# Swapping side chains in a minibinder against a BrnT family toxin

The starting design was a helical, 68-residue minibinder set against a BrnT family toxin. Its structures, and whether each swap helped, hurt or preserved binding, were computed rather than measured.

Target sequence: MKIKRFDWDNTNIEHIARHNVTPDEAEEAFIDALFRKGRDRRLLVYGVTDAGRYLLVVVILKPDGVARVITARDMSRSERRYYLREKGVW

Starting binder: SDEDYEALFKDMLQENLPDPELVQRIMRFVRSNPNGKEIFLFYLDYAADSPPEEAIAALLRKIEELQQ

The predicted pose of the binder on its target:
């Protein structure tokens, strides 16, 4: 999966700030992510930030490799276990 | 393996459902259903960007539909 740019505005920046996630952290999660196709054209992104934070980022993929982040938050304990198993760390 | 998802699913449900009898009933259905993994992935999808109570409600509706 190759993302050329992210579609950020005040709305989605403020939304993820409620989970204490910055745009930079959400973008970092894409580097070595586990991707899952979700409902309604969503892409689920399970990733780890440079600082070691386990995030679940949900985006809608737009044309031309643009990703619109609709939410980003810490993984729950069980979501982290799912991620680790799928990545083969387990 | 496909059976690995069952333990994860149970753990996810236990994080958001305080009723252990309901968790066990859900898991019994999931284990006996030929599409149990698809039920797990359905829940994962909703839980990703919905409050836990909405994801649980969606799961229960899905199970009810499959029982009819």
């Amino acid at each position: 999966m190759k993302i050329k740019r992210f579609d950020w505005d005040n709305t989605n920046i403020e939304h993820i700030a409620r989970h204490n996630v910055t745009p930079d952290e959400a973008e970092e999660a894409f580097i070595d992510a586990l991707f899952r196709k979700g409902r309604d054209r969503r892409l689920l992104v399970y990733g780890v930030t440079d600082a070691g934070r386990y995030l679940l980022v949900v985006v809608i993929l737009k044309p031309d490799g643009v990703a619109r982040v609709i939410t980003a938050r810490d993984m729950s304990r069980s979501e982290r276990r799912y991620y680790l198993r799928e990545k083969g760390v387990w | 393996s496909d059976e690995d998802y069952e333990a994860l699913f149970k753990d996810m449900l236990q994080e958001n459902l305080p009723d252990p009898e309901l968790v066990q009933r859900i898991m019994r259905f999931v284990r006996s259903n030929p599409n149990g993994k698809e039920i797990f992935l359905f829940y994962l999808d909703y839980a990703a960007d919905s409050p836990p109570e909405e994801a649980i409600a969606a799961l229960l509706r899905k199970i009810e539909e499959l029982q009819q």

Binder helix 1 lay along a target helix bearing S78, E79, R81, Y82 and R85. Binder helix 3 also touched target Y82, then reached across the target's strands to R39, R42 and R73 and a hydrophobic patch of L44, L56 and V58. Each trial made one swap in the parent, the best design up to that point.

## Trial 1: F to K at position 40

Binder F40, in helix 3, rested against target Y82. The lysine variant was predicted to bind less avidly than the parent. K40 found no lasting partner, the binder shifted, and its M12 left target S78 and E79. A charged, flexible chain probably could not replace the contact between aromatic rings.

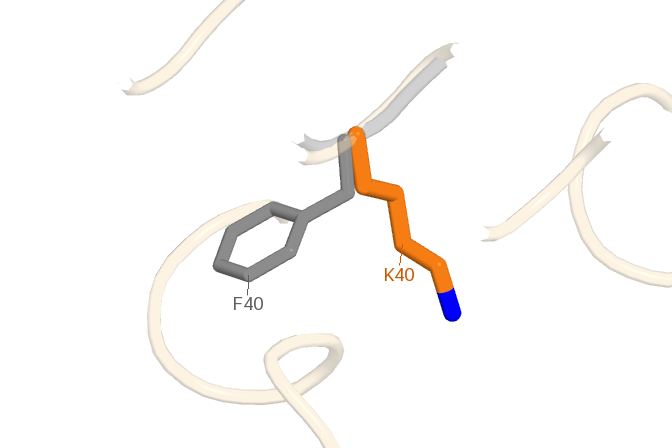
F to K at position 40, with the parent overlaid on the new pose, the old side chain gray and the new orange; target residues, otherwise blue, are too distant to appear. Here and below, any dashes link polar atoms that lie close in one sampled model; only those that persist from model to model count as bonds in the text.

## Trial 2: M to Y at position 12

Binder M12, in helix 1, nestled against target S78 and E79. With tyrosine there, the binder was expected to bind far less strongly. It could not be placed reliably on the target, but a rigid ring may be too bulky for this spot.

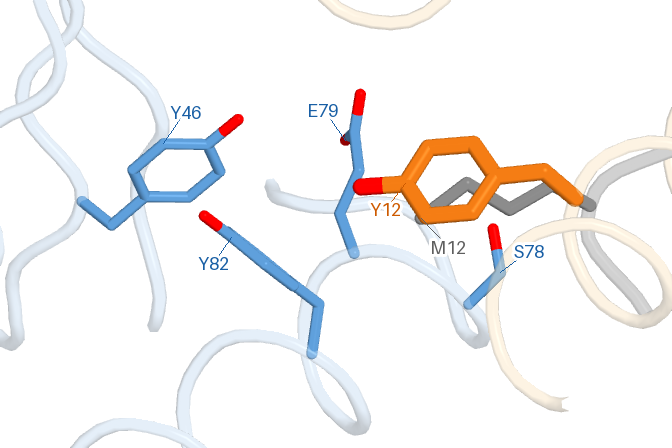
M to Y at position 12, with target Y46, S78, E79 and Y82.

## Trial 3: M to S at position 12

Serine replaced the same methionine beside target S78 and E79. The modelled grip loosened sharply, again with no trustworthy placement. Since both larger and smaller residues fared badly, methionine's flexible, nonpolar reach probably mattered.

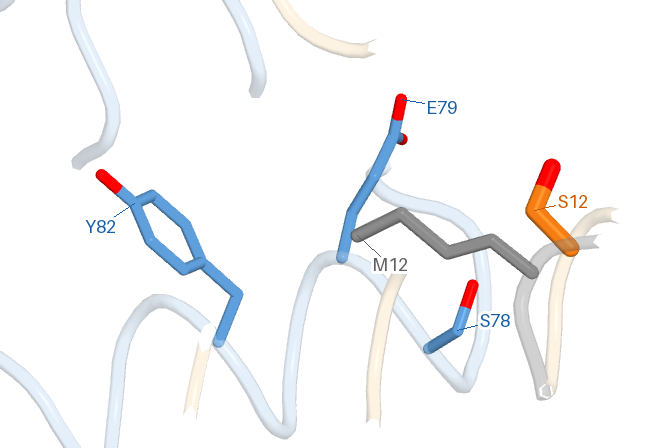
M to S at position 12, overlaid on the parent's pose, with target S78, E79 and Y82.

## Trial 4: D to V at position 49

Binder D49, in helix 3, formed salt bridges with target R39 and R42 and touched V58. The computed verdict on valine was reduced binding. V49 still met target V58 but lost the salt bridges, suggesting that charge was the more valuable contribution.

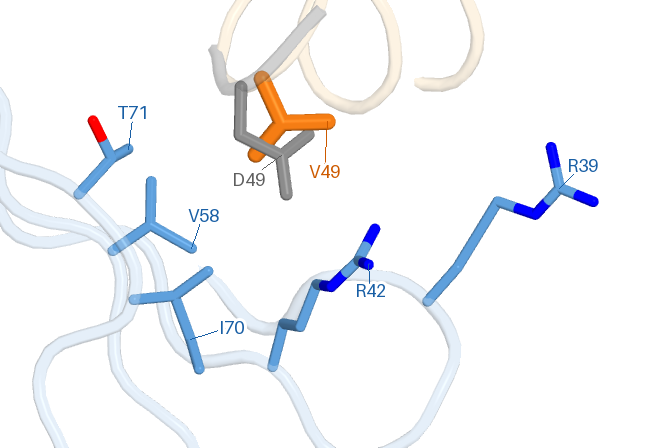
D to V at position 49, with target R39, R42, V58, I70 and T71.

## Trial 5: L to I at position 44

Binder L44, in helix 3, leaned on target Y82. Given isoleucine, predicted binding stayed about level, and the parent was retained. I44 kept that contact, and binder M12 also reached the ring. Either hydrophobic shape apparently served.

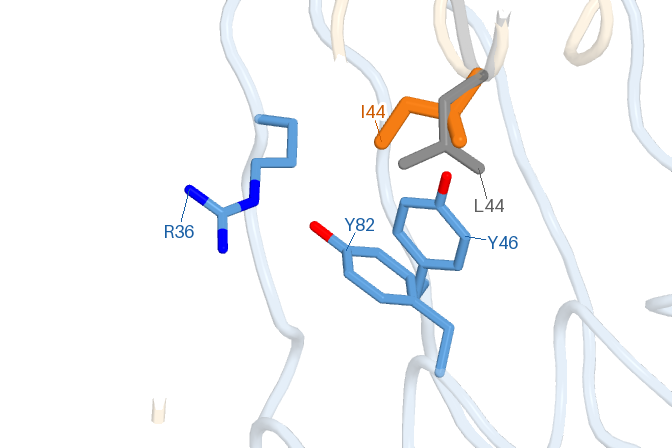
L to I at position 44, with target R36, Y46 and Y82.

## Trial 6: A to Y at position 48

Binder A48, in helix 3, tucked against target L44 and L56, its backbone hydrogen-bonded to target R73. The tyrosine variant was predicted to bind far less avidly than the parent. No dependable bound arrangement emerged, plausibly because such a close approach leaves no room for a ring.

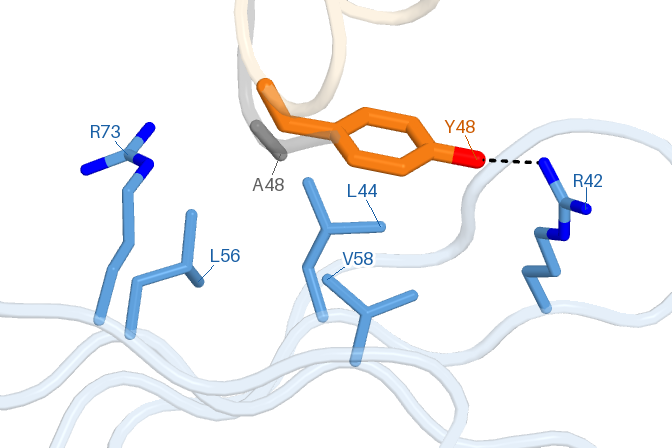
A to Y at position 48, with target R42, L44, L56, V58 and R73.

## Trial 7: D to W at position 4

Binder D4, in helix 1, hydrogen-bonded to target R85 through its own backbone. With tryptophan, the binder was expected to bind about as strongly, and the swap was not kept. W4 lay against target Y82 and R85, but the hydrogen bond disappeared, as did binder E15's packing against target S78. Gains and losses may have cancelled.

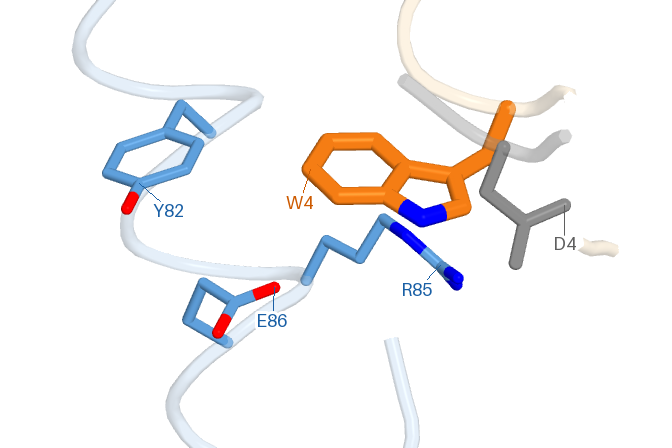
D to W at position 4, with target Y82, R85 and E86.

## Trial 8: L to F at position 8

Binder L8, in helix 1, sat among target R81, Y82 and R85. With phenylalanine the modelled grip tightened, and this variant became the parent.

F8 touched target Y82 and R85. Nearby, binder D11 gained contact with target S78, binder M12 reached target Y82, and binder E15 hydrogen-bonded to the backbone of target R77, although binder L41 left target R36. The larger ring may have seated the whole helix better.

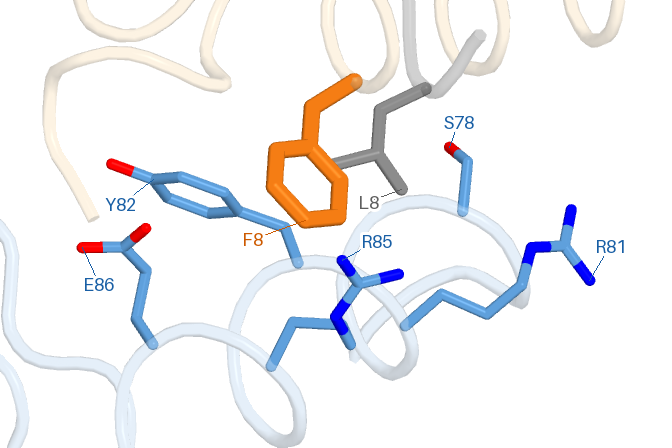
L to F at position 8, with target S78, R81, Y82, R85 and E86.

## Trial 9: F to L at position 40

Leucine replaced the binder's F40 ring beside target Y82. The computed verdict was reduced binding. L40 made no persistent contact, binder F8 lost target R85, and binder M12 lost target S78 and Y82. Together with the lysine result, this suggested a need for phenylalanine's size or aromatic face, beyond simple hydrophobicity.

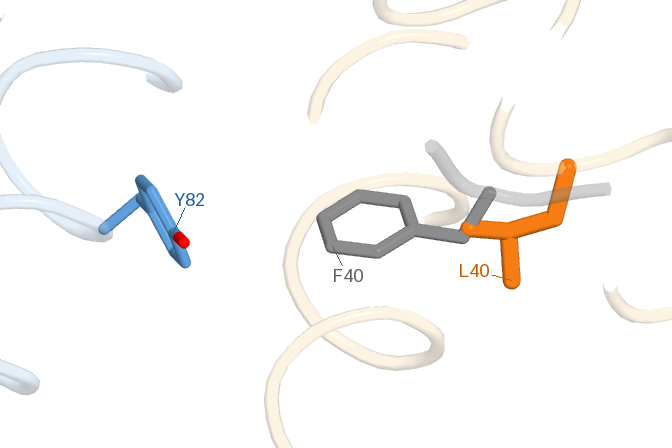
F to L at position 40, with target Y82.

## Trial 10: L to D at position 44

Aspartate put a charge where binder L44 had met target Y82. Predicted binding dropped steeply, and the binder's position became uncertain. Isoleucine had been tolerated, so the likely cost was stripping water from a carboxylate at a nonpolar contact.

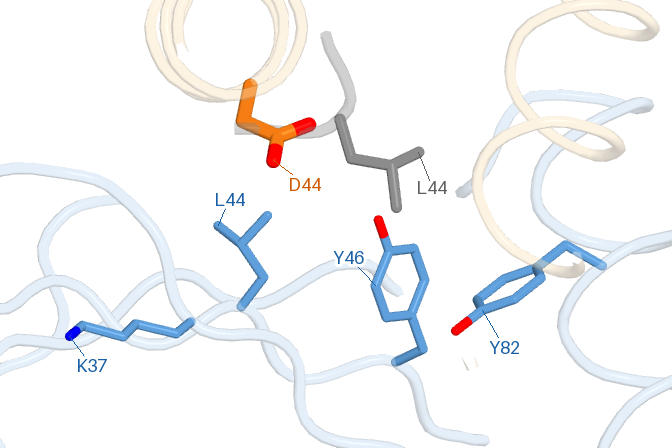
L to D at position 44, with target K37, L44, Y46 and Y82.

## Trial 11: D to E at position 11

Binder D11, in helix 1, touched target S78 and formed a salt bridge with R81. The glutamate variant was predicted to bind less avidly than the parent. E11 kept the bridge but lost target S78, and binder E15 lost its bond to the target R77 backbone. The extra methylene probably disturbed a close fit.

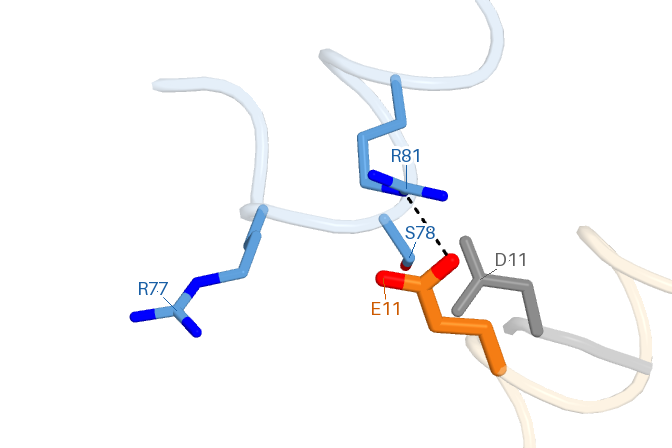
D to E at position 11, with target R77, S78 and R81.

## Trial 12: A to D at position 48

Aspartate replaced the binder alanine that sat against target L44 and L56 and bonded through its backbone to target R73. This binder was expected to bind far less strongly, and it had no reliable placement. Despite the nearby arginine, the site seemed to favor something small and nonpolar, consistent with the tyrosine result.

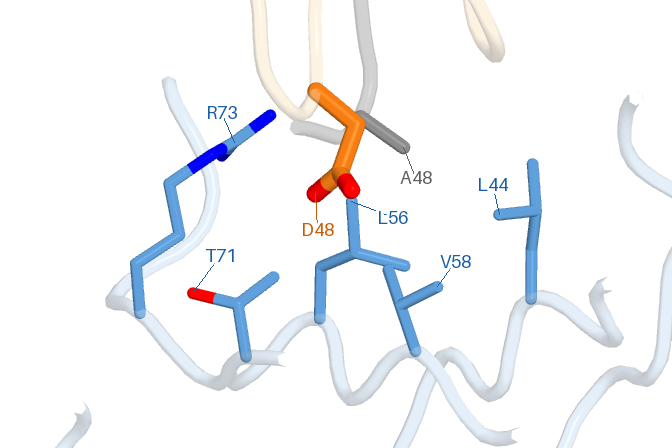
A to D at position 48, with target L44, L56, V58, T71 and R73.

## Trial 13: D to N at position 45

Binder D45, in helix 3, lay over target G38 and R39, hydrogen-bonding to that arginine's backbone and pairing with its charge. With asparagine, the modelled grip loosened greatly. N45 still touched target G38 and bonded to the backbones of K37 and R39, but the salt bridge vanished and binder A48 lost target L56. Because the two side chains are so similar in shape, the missing charge was the likely cause.

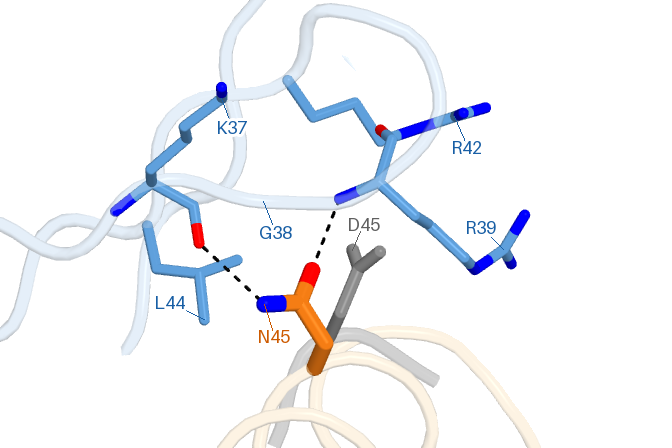
D to N at position 45, with target K37, G38, R39, R42 and L44.

## Trial 14: M to T at position 12

In this parent, binder M12 spanned target S78, E79 and Y82. The computed verdict on threonine was greatly reduced binding. T12 hydrogen-bonded to target S78, but the binder shifted, its F40 and L44 both left target Y82, and its D4 and K37 approached like charges on the target. A polar bond apparently could not replace methionine's packing.

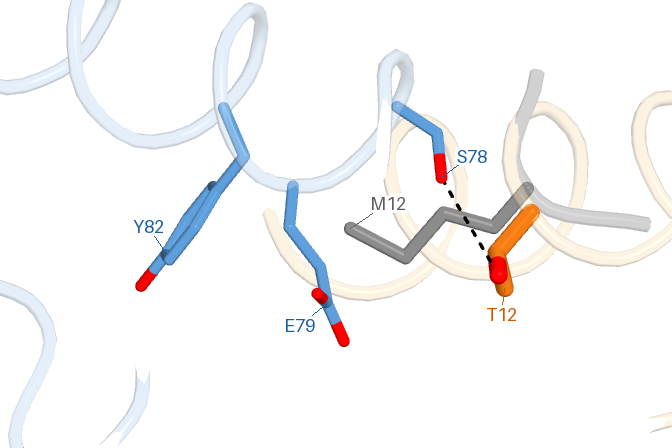
M to T at position 12, with target S78, E79 and Y82.

## Trial 15: M to N at position 12

Asparagine took methionine's place against target S78, E79 and Y82. Predicted binding dropped sharply. N12 also hydrogen-bonded to target S78, while binder F40 and L44 again lost target Y82 and binder F8 lost target R85. Methionine seemed to support a hydrophobic cluster shared by both contacting helices.

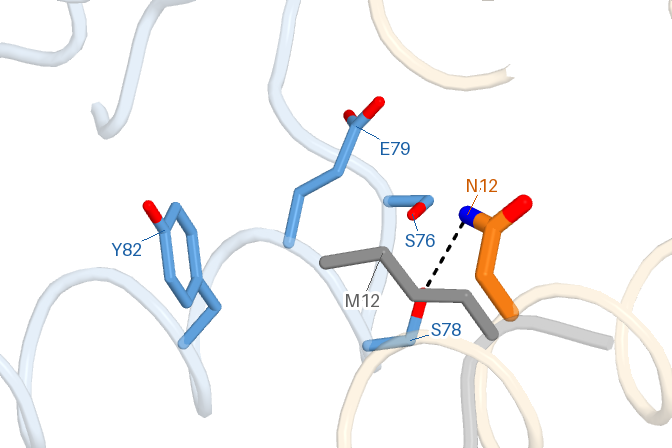
M to N at position 12, with target S76, S78, E79 and Y82.

## Trial 16: A to K at position 58

Binder A58, in helix 4, had no consistent contact with the target. The lysine variant was predicted to bind more avidly and became the parent, with F8 retained. K58 made no lasting contact either, so the interface contacts did not explain the gain.

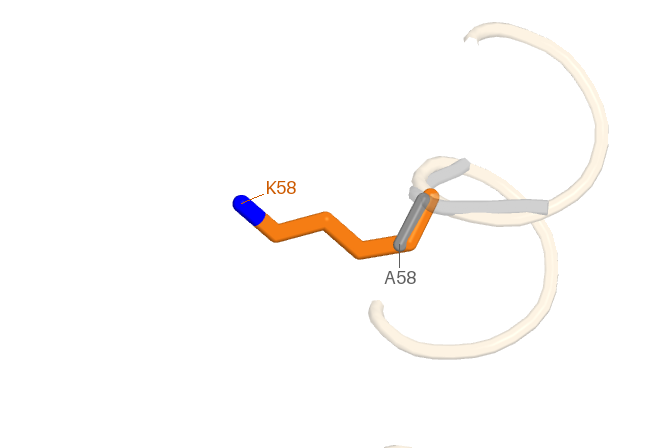
A to K at position 58, with no target residue near enough to draw.

## Trial 17: L to E at position 44

Glutamate replaced binder L44 against target Y82. The resulting binder was expected to bind far less strongly. E44 formed a salt bridge with target R36 and touched the target's own L44, but gave up Y82. The binder moved, its F8 losing target R85 and its D11 and M12 losing target S78. As with aspartate, an acid probably disrupted the hydrophobic cluster, at a cost the new bridge did not repay.

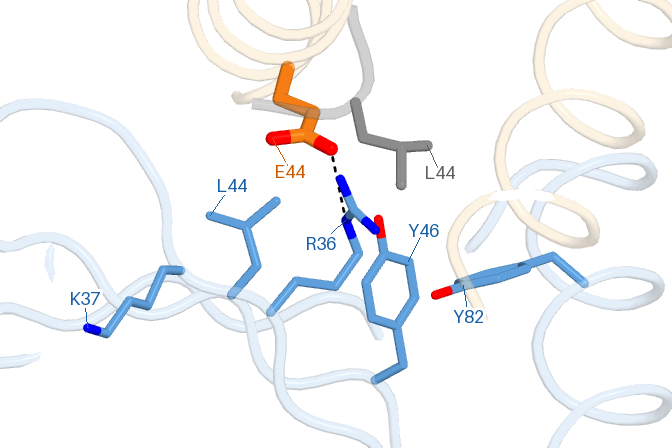
L to E at position 44, with target R36, K37, L44, Y46 and Y82.

## The resulting design and what the target wants

The best design carried L to F at position 8 and A to K at position 58. It was predicted to bind far better than the start, with a confidently modelled interface.

Final binder: SDEDYEAFFKDMLQENLPDPELVQRIMRFVRSNPNGKEIFLFYLDYAADSPPEEAIAKLLRKIEELQQ

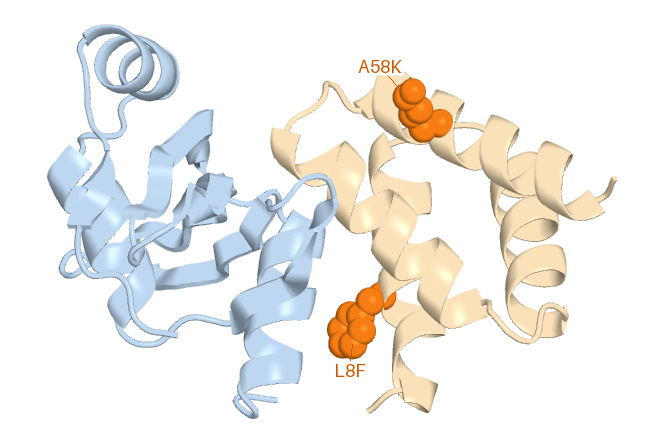
The whole final complex, with the target pale blue, the binder pale orange and the changed side chains, F8 and K58, as orange spheres.

The predictions favored a hydrophobic cluster around target Y82, built from phenylalanine at binder positions 8 and 40, methionine at 12, and leucine or isoleucine at 44. Beside it, aspartate suited binder position 11 better than glutamate. Binder E15, never itself swapped, hydrogen-bonded to target S76, R77 and S78.

Across the target's strands, the predictions favored aspartates at binder positions 45 and 49, both pairing with target R39 and the latter also with R42, plus a small alanine at 48. Lysine was preferred to alanine at binder position 58, for reasons that remained unclear.

The changes to avoid, by these predictions, were neutralizing binder D45 or D49, adding bulk or an acid at 48, putting an acid at 44, removing the ring at 40, and trading M12 for a short polar residue or a bulky ring.